# Reading a Binder Interface on a KH Type-2 Domain

The target is a KH type-2 domain-containing protein from Pentapetalae, and its surface poses a mixed problem. One helix offers acidic side chains with basic ones among them, so a binder must place its charges carefully. Beside that helix lies a greasy strip, and beyond it loops present an exposed aromatic ring and backbone groups that can still form hydrogen bonds. A good binder has to satisfy all three surfaces at once.

Everything said here about structure or binding comes from computed models, not from laboratory measurement.

The binder is a 94-residue minibinder. Each round makes one or two replacements in the best design so far and compares the result with it.

Target sequence: MHKEAVKRPWDEDPFTLTEEVMKNISLEVVREKLLDHVHQEIPYNIEHRLVDWKELRDSSLRIEQHFITPKMSQRKILVGKKGSKIGRIGLEANEELRSIFKRNVHLILMVRLKS

Starting design: SIPLIKKYLNKIRKISKKLIKNPNLKPKKVDKLFKKLLKLLKKARKEVKENKDDPEAQELRQRLMIRIPIAAILFGRYSPEYVEELAKVYKEWQ

Predicted complex (target, then binder):
Amino acid sequence: MHKEAVKRPWDEDPFTLTEEVMKNISLEVVREKLLDHVHQEIPYNIEHRLVDWKELRDSSLRIEQHFITPKMSQRKILVGKKGSKIGRIGLEANEELRSIFKRNVHLILMVRLKS
Amino acid sequence: SIPLIKKYLNKIRKISKKLIKNPNLKPKKVDKLFKKLLKLLKKARKEVKENKDDPEAQELRQRLMIRIPIAAILFGRYSPEYVEELAKVYKEWQ
Repeated sequence: MHKEAVKRPWDEDPFTLTEEVMKNISLEVVREKLLDHVHQEIPYNIEHRLVDWKELRDSSLRIEQHFITPKMSQRKILVGKKGSKIGRIGLEANEELRSIFKRNVHLILMVRLKS
Repeated sequence: SIPLIKKYLNKIRKISKKLIKNPNLKPKKVDKLFKKLLKLLKKARKEVKENKDDPEAQELRQRLMIRIPIAAILFGRYSPEYVEELAKVYKEWQ
């Protein structure tokens, strides 16, 4: 399903940082850090969603993304001991997003079990 | 092959990481990295097309496509000519 069917990217500068492009960059960066930390240890069937995106008054970005796992064992592996793994994924992704966007980013990652 | 597409994606990621970690590279080194990026994108596009019926290849295509705007941001800090060339590459992927 292509959201851009009404307004096509080639009608504008294709590398203007639109909100849609920035959202997709944030998802890709987070996905890469997930794969860096858990790729080889879990049967991979994890859903990944952007849940909230907000530009704050100071021009920082508040970004909330969720991983949804089919099994509790997968959730426990992603979260890690005392949240250490999901926390590291978040810190590394946040650092890279700040470097790419050149603004402060408040990235919130949550791991949920699929109901 | 899917492993080969993943290999190209990982090499493209490494170029982005190098640019982020080294914000003041010499122009000749930046140009060398850019030529490497273009070669990797061309190889990746060919490999994706050869596997077009595989859902995993289509997922990797989407991931590779978002690497082009990321590269445009990073390389554009050095010269607008890189952005213009990456815009042409992006259209080829569409």

## Helix 3 and the charged flank

The first round pairs Ile73 to Lys with Tyr90 to His. The double variant is inferior by the score, so the starting design stays. Ile73, on the binder's helix 3, rests against the target's Leu17 and Ile100; Lys73 keeps only Leu17. On helix 4, His90 still touches the target's Phe15, as Tyr90 does, and the binder's Ala87 gains contact with Pro14. A likely reason for the drop is that a charged lysine suits this greasy spot less well than isoleucine, though the pair is not separated.

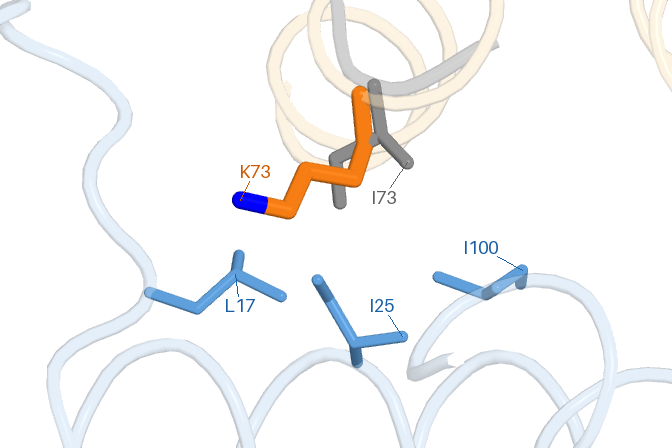
Ile73 to Lys, with the old side chain in gray, the new one in orange and the target's Leu17, Ile25 and Ile100 in blue. Each close-up shows one of several predicted models, with close polar atoms joined by dashes; the text counts only contacts that most of the models share.

Next come Arg63 to Glu and Arg77 to Lys, both on helix 3. This pair is far inferior by the score and is dropped. Arg63 forms a salt bridge with the target's Glu28 and also lies along Arg31. Glu63 instead sets a negative charge near Glu28, which probably repels it. Arg77 hydrogen-bonds through its side chain to the backbone of the target's Ser99 and Ile100; Lys77 loses those bonds and is left near Lys102, another positive charge. The round cannot say which replacement costs more.

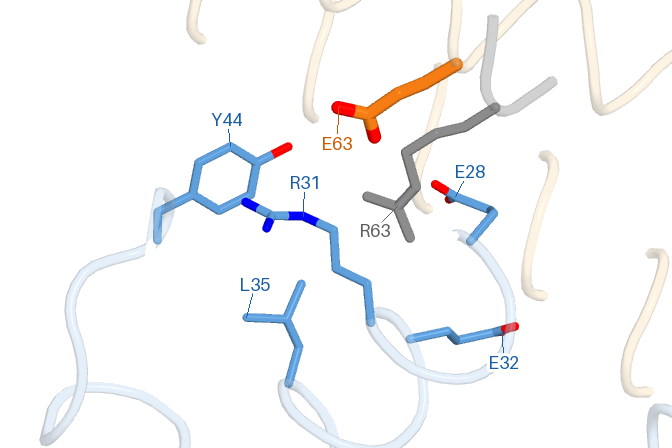
Arg63 to Glu, beside the target's Glu28, Arg31, Glu32, Leu35 and Tyr44.

Arg63 to Tyr and Arg67 to His are tried together. The score puts this variant level with the best design so far, which is kept. Tyr63 still lies against Glu28 and Arg31 but has no charge to pair with Glu28. Arg67, one turn along helix 3, starts with a salt bridge to the target's Glu32; His67 hydrogen-bonds to both Glu28 and Glu32. Those new polar contacts may offset the lost salt bridges.

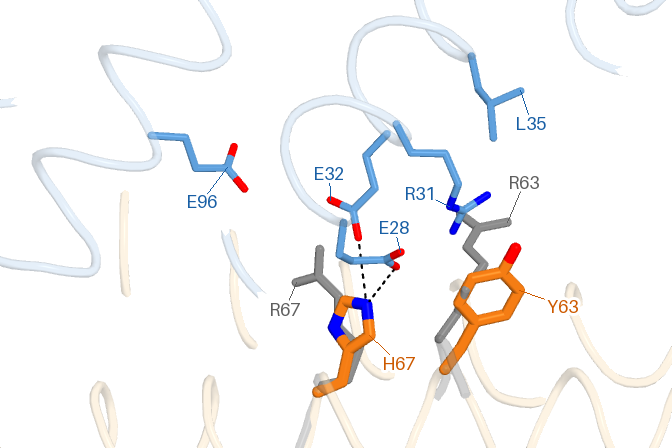
Arg63 to Tyr and Arg67 to His, near the target's Glu28, Arg31, Glu32, Leu35 and Glu96.

The next pair is Arg13 to Lys, on helix 1, and Lys91 to Ile, on helix 4. It is far inferior by the score, and neither replacement is carried forward. Arg13 bridges two target acids, Glu32 and Asp36. Lys13 keeps the charge and the bridge to Glu32 but loses Asp36, which may be part of the cost. Residue 91 has no lasting contact with the target before or after, so the contacts say nothing about its share.

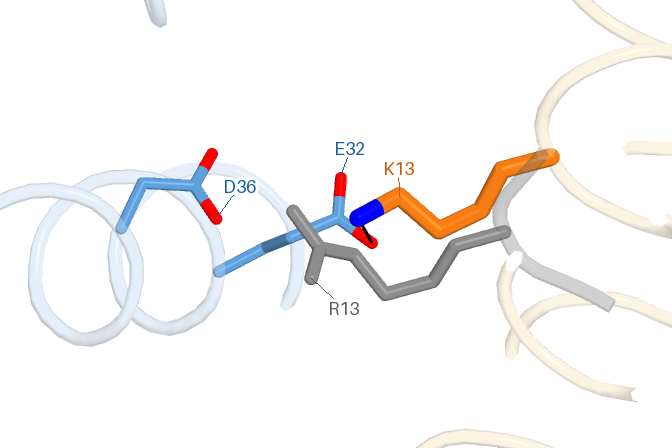
Arg13 to Lys, beside the target's Glu32 and Asp36.

## The greasy strip and its edges

One replacement is made alone: Ile66 to Val, on helix 3. It is superior by the score and becomes part of the best design so far. Ile66 sits against the target's Asn24, Ile25 and Glu28, and Val66 touches the same three. Valine is slightly smaller and just as greasy, so it may simply fit more comfortably, but the contact list itself does not explain the gain.

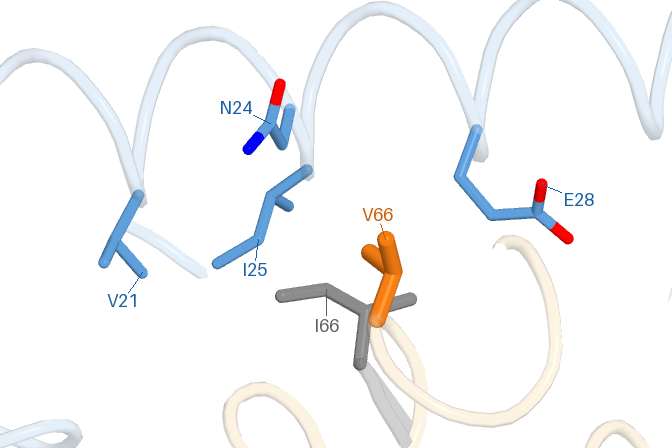
Ile66 to Val, against the target's Val21, Asn24, Ile25 and Glu28.

Glu59 to Phe follows, also alone and on helix 3. By the score it is neither superior nor inferior, and Glu59 stays for now. Glu59 makes a salt bridge with the target's Arg31, while Phe59 has no lasting contact in this model. Losing a salt bridge without penalty suggests that this one, perhaps exposed to water, contributes little.

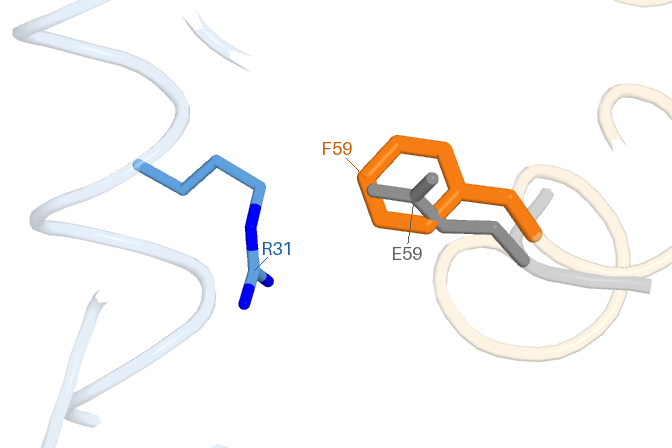
Glu59 to Phe, near the target's Arg31.

Two arginines then change at once: Arg13 to Tyr and Arg77 to Tyr. The result is far inferior by the score and is set aside. Tyr13 still leans on the target's Glu32 but has no salt bridge to Glu32 or Asp36. Tyr77 has no lasting contact, so the hydrogen bonds to the backbone of Ser99 and Ile100 disappear. Tyrosine carries no positive charge to answer the acids, a plausible part of the loss at position 13, but the two effects cannot be separated.

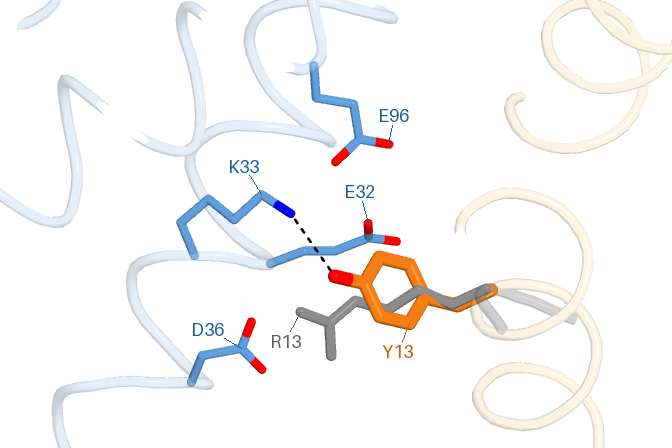
Arg13 to Tyr, near the target's Glu32, Lys33, Asp36 and Glu96.

Asn10 to Lys, on helix 1, is a replacement away from the contact surface. The score barely distinguishes it from the best design so far, which remains in place. Neither Asn10 nor Lys10 has a lasting contact with the target. Elsewhere in the model, the binder's Arg67 gains a salt bridge to Glu96 and Ile70 reaches Ile100, but these shifts bring no clear benefit.

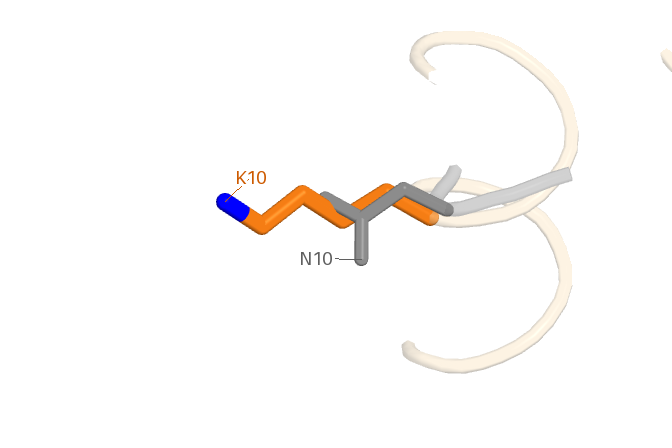
Asn10 to Lys, with no target residue close enough to be drawn.

Glu84 to Asp, on helix 4, keeps the negative charge and shortens the side chain. It, too, is on a par by the score and is not adopted. Glu84 has no lasting contact; Asp84 only grazes the target's Pro9. Nearby, the binder's Val83 moves from Phe15 to Trp10, trading one aromatic neighbor for another, which may be why little changes.

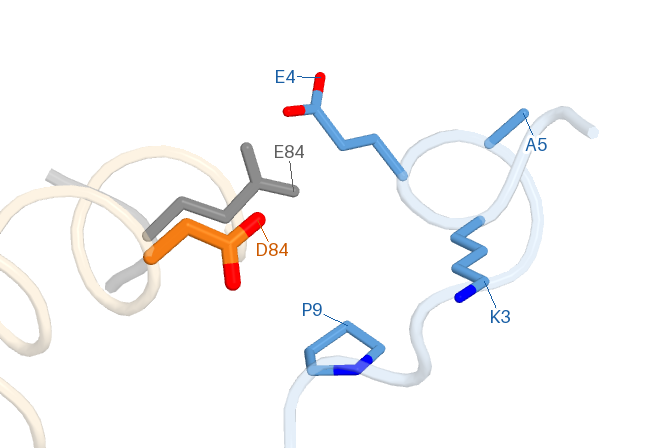
Glu84 to Asp, near the target's Lys3, Glu4, Ala5 and Pro9.

Glu59 to Phe returns, now joined by Pro69 to Gln. The pair is superior by the score, and both replacements are carried forward. Pro69, on helix 3, lies against the target's Phe15 and Val21. Gln69 keeps both neighbors, and its side chain adds a hydrogen bond to the backbone of Pro14. Phe59 now rests on Arg31, and Arg67 gains a salt bridge to Glu28. Since Phe59 alone made no difference, the gain probably depends on Gln69, either by itself or together with Phe59; Gln69 is not tested alone.

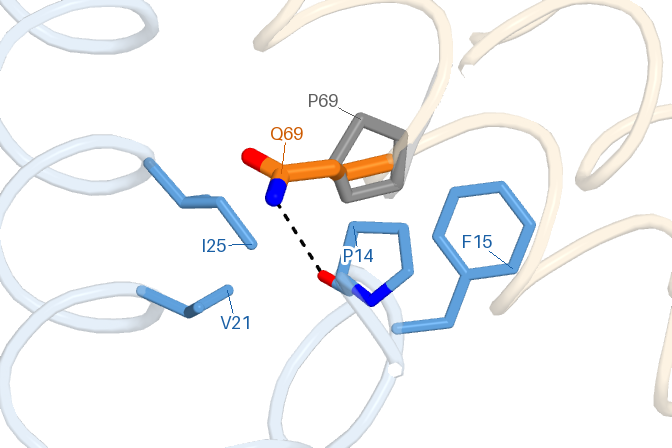
Pro69 to Gln, beside the target's Pro14, Phe15, Val21 and Ile25.

## The acidic patch and the start of helix 1

Arg63 to Met and Arg67 to Glu are made together. The variant is inferior by the score, and both arginines stay. Met63 still lies along Glu28 and Arg31 but gives up the salt bridge to Glu28. Arg67 now bridges both Glu28 and Glu32, whereas Glu67 brings a like charge close to Glu32. That repulsion is a reasonable suspect. New contacts elsewhere, including a salt bridge from the binder's Lys17 to Glu32, do not make up the difference.

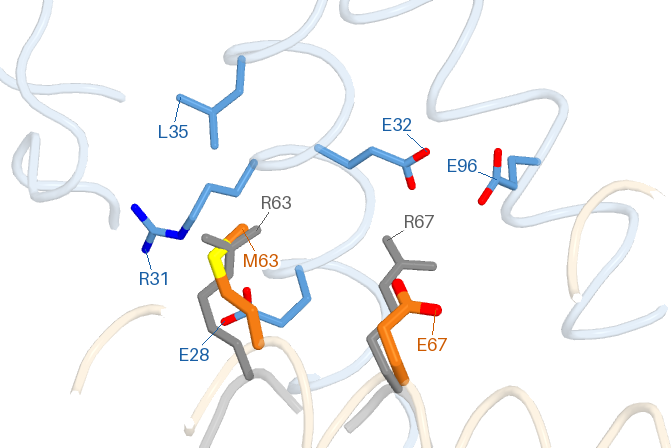
Arg63 to Met and Arg67 to Glu, near the target's Glu28, Arg31, Glu32, Leu35 and Glu96.

The same two positions change again, with Arg63 to Trp and Arg67 to Thr. This version is far inferior by the score and goes no further. Trp63 touches more of the target than Arg63 does, reaching Glu28, Arg31, Glu32, Leu35 and Tyr44. Thr67, however, has no lasting contact, and both salt bridges from position 67 are gone, as is the one from position 63. Extra aromatic surface apparently does not replace the lost charge pairing.

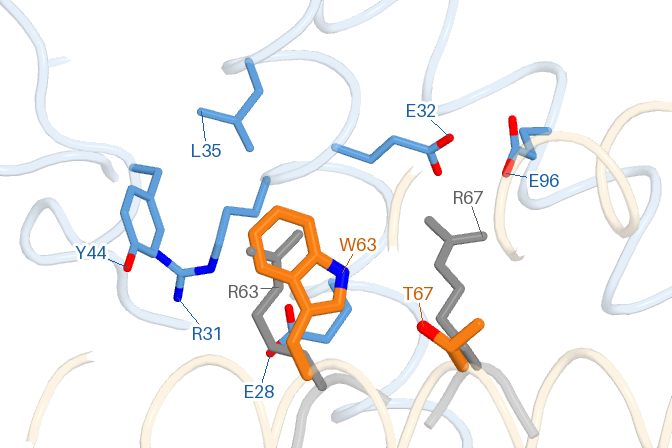
Arg63 to Trp and Arg67 to Thr, near the target's Glu28, Arg31, Glu32, Leu35, Tyr44 and Glu96.

Leu4 to Glu, near the start of helix 1, swaps a greasy side chain for a charged one. By the score it matches the best design so far, which does not change. Neither side chain has a lasting contact with the target, so there is little at the interface for the replacement to alter.

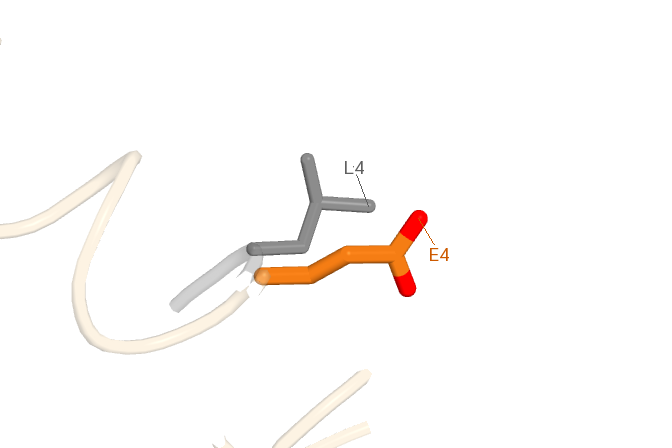
Leu4 to Glu, with no target residue close enough to be drawn.

## The hydrophobic center around Ile25

Ile70 to Met is combined with Arg77 to Lys, both on helix 3. The pair is inferior by the score and is not kept. Ile70 rests on the target's Ile25; Met70 keeps that contact and adds Val29. Lys77 has no lasting contact, so the hydrogen bonds to the backbone of Ser99 and Ile100 are lost again. That loss may outweigh what the methionine gains, but the pair leaves this open.

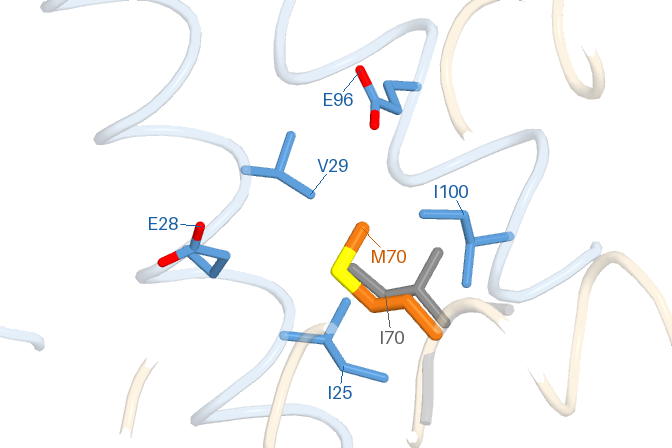
Ile70 to Met, against the target's Ile25, Glu28, Val29, Glu96 and Ile100.

Arg77 to Lys appears once more, this time with Glu56 to Arg. The result is inferior by the score, and the best design so far stands. Residue 56, on helix 3, has no lasting contact in either form. Lys77 is left near the like-charged Lys102 without the backbone hydrogen bonds. As the only direct contact to change, this points toward position 77, although some neighbors shift as well: Ile20 loses Ile100, and Val66 loses Asn24.

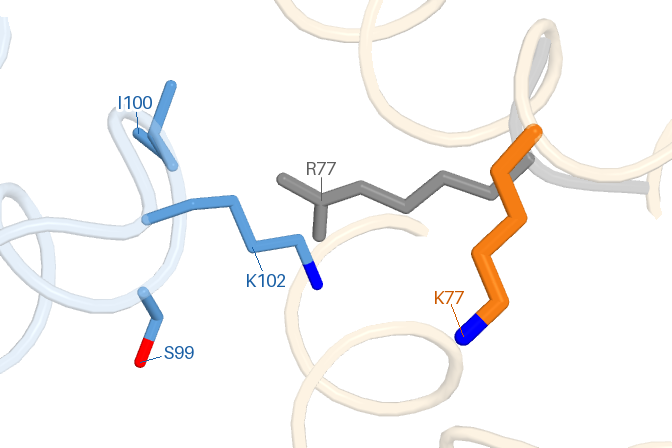
Arg77 to Lys, near the target's Ser99, Ile100 and Lys102.

Glu56 to Leu and Ile70 to Asp come next. They are far inferior by the score and are rejected. The model no longer places the binder reliably, so no contacts can be read for either new side chain. Ile70 had been resting on Ile25, and a negative charge in such a greasy place is a likely source of trouble, though Leu56 is not ruled out.

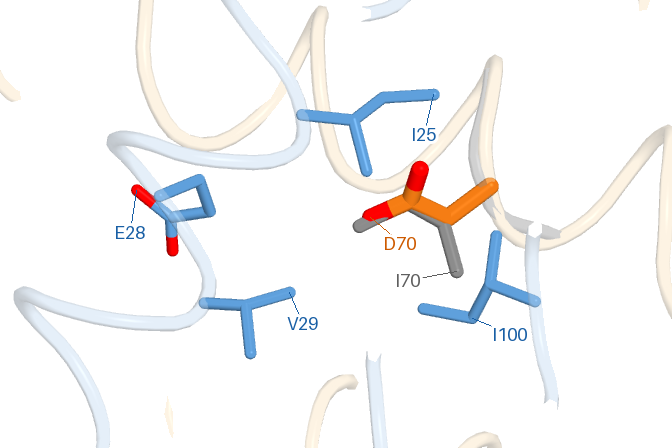
Ile70 to Asp, laid onto the earlier design's pose, with the target's Ile25, Glu28, Val29 and Ile100.

Ile70 to Phe is tested alone. It is far inferior by the score, and Ile70 remains. Phe70 actually touches more, meeting Ile25, Val29 and Ile100. Meanwhile Arg63 loses its contact with Glu28, Gln69 leaves Phe15, and Ile73 leaves Ile100. The larger ring may be crowding its neighbors out of place, so its own added contacts do not tell the whole story.

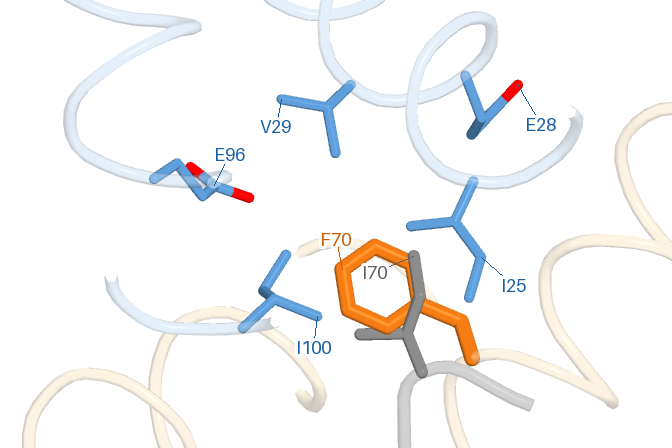
Ile70 to Phe, against the target's Ile25, Glu28, Val29, Glu96 and Ile100.

## Back to the acidic helix

Arg63 to Pro and Arg67 to Ile are introduced together. This variant is inferior by the score and is discarded. Pro63 makes only a slight contact with Glu28, and Ile67 has no lasting contact at all. Neither side chain can form a salt bridge, so the acids Glu28 and Glu32 lose their partners here, which probably contributes to the result.

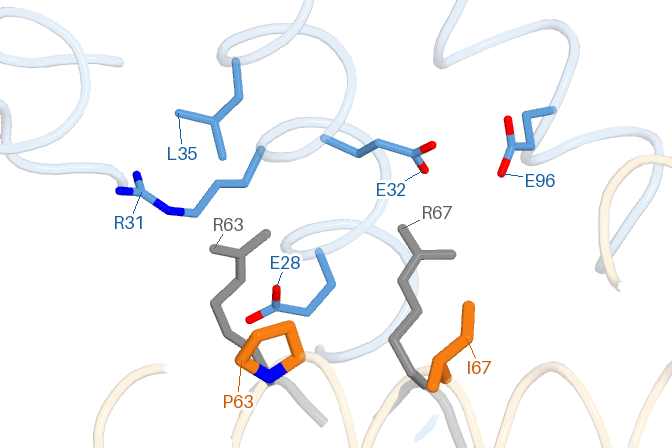
Arg63 to Pro and Arg67 to Ile, near the target's Glu28, Arg31, Glu32, Leu35 and Glu96.

Lys21 to Asp, on helix 1, is paired with Arg67 to Asn. The pair is superior by the score, and both replacements are adopted. Residue 21 has no lasting contact in either form. Asn67 gives up the salt bridges of Arg67 but hydrogen-bonds to both Glu28 and Glu32 and still lies against Glu28. A compact polar side chain may suit this spot well, yet Asp21 could also contribute, and the round does not separate them.

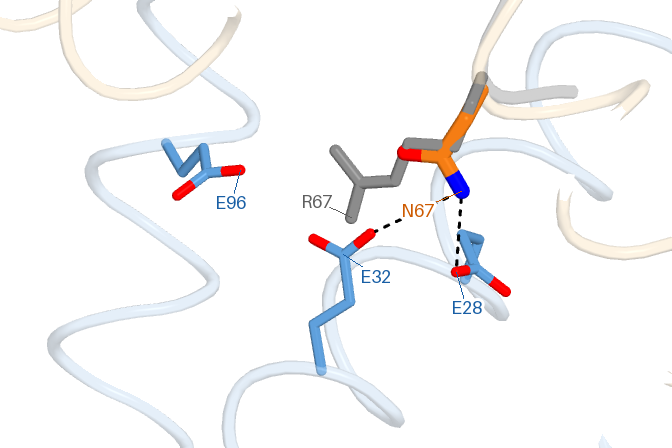
Arg67 to Asn, near the target's Glu28, Glu32 and Glu96.

## What this target wants from a binder

The overall best is this latest design, which carries Val66, Phe59, Gln69, Asp21 and Asn67. It is far superior to the starting design by the score, and its predicted interface is modelled with confidence.

Final design: SIPLIKKYLNKIRKISKKLIDNPNLKPKKVDKLFKKLLKLLKKARKEVKENKDDPEAQFLRQRLMVNIQIAAILFGRYSPEYVEELAKVYKEWQ

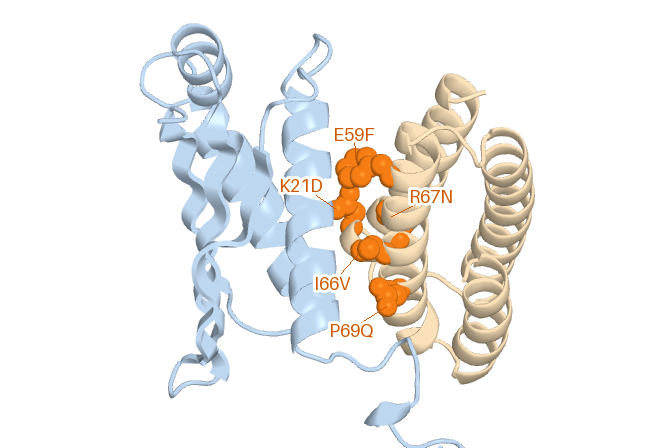
The whole final complex, with the target in pale blue, the binder in pale orange and the side chains that differ from the start as orange spheres.

The predictions favor a binder that treats the three surfaces differently. Against the acidic helix, they favor arginine at position 13, facing Glu32 and Asp36, and at position 63, facing Glu28. Lysine and tyrosine at 13 both appear in far inferior pairs. At 63, tyrosine holds level when histidine accompanies it, so arginine is not strictly required, but glutamate is best avoided. Position 67 seems to want a polar side chain that can hydrogen-bond to Glu28 and Glu32: asparagine and histidine do this, while glutamate, threonine and isoleucine all sit in inferior pairs.

Along the greasy strip, position 70 favors isoleucine. Phenylalanine alone is far inferior, so more contact is not automatically better. Valine suits position 66, and position 73 probably wants a greasy side chain rather than lysine.

At the loops, arginine at 77 keeps its hydrogen bonds to the backbone of Ser99 and Ile100. Every pair that removes it scores lower, though it is never changed alone. Glutamine at 69, which reaches the backbone of Pro14 while staying against Phe15, appears only in a superior pair. Finally, positions 4, 10 and 84, with little or no contact, change the score hardly at all, so effort is better spent where the binder meets the target.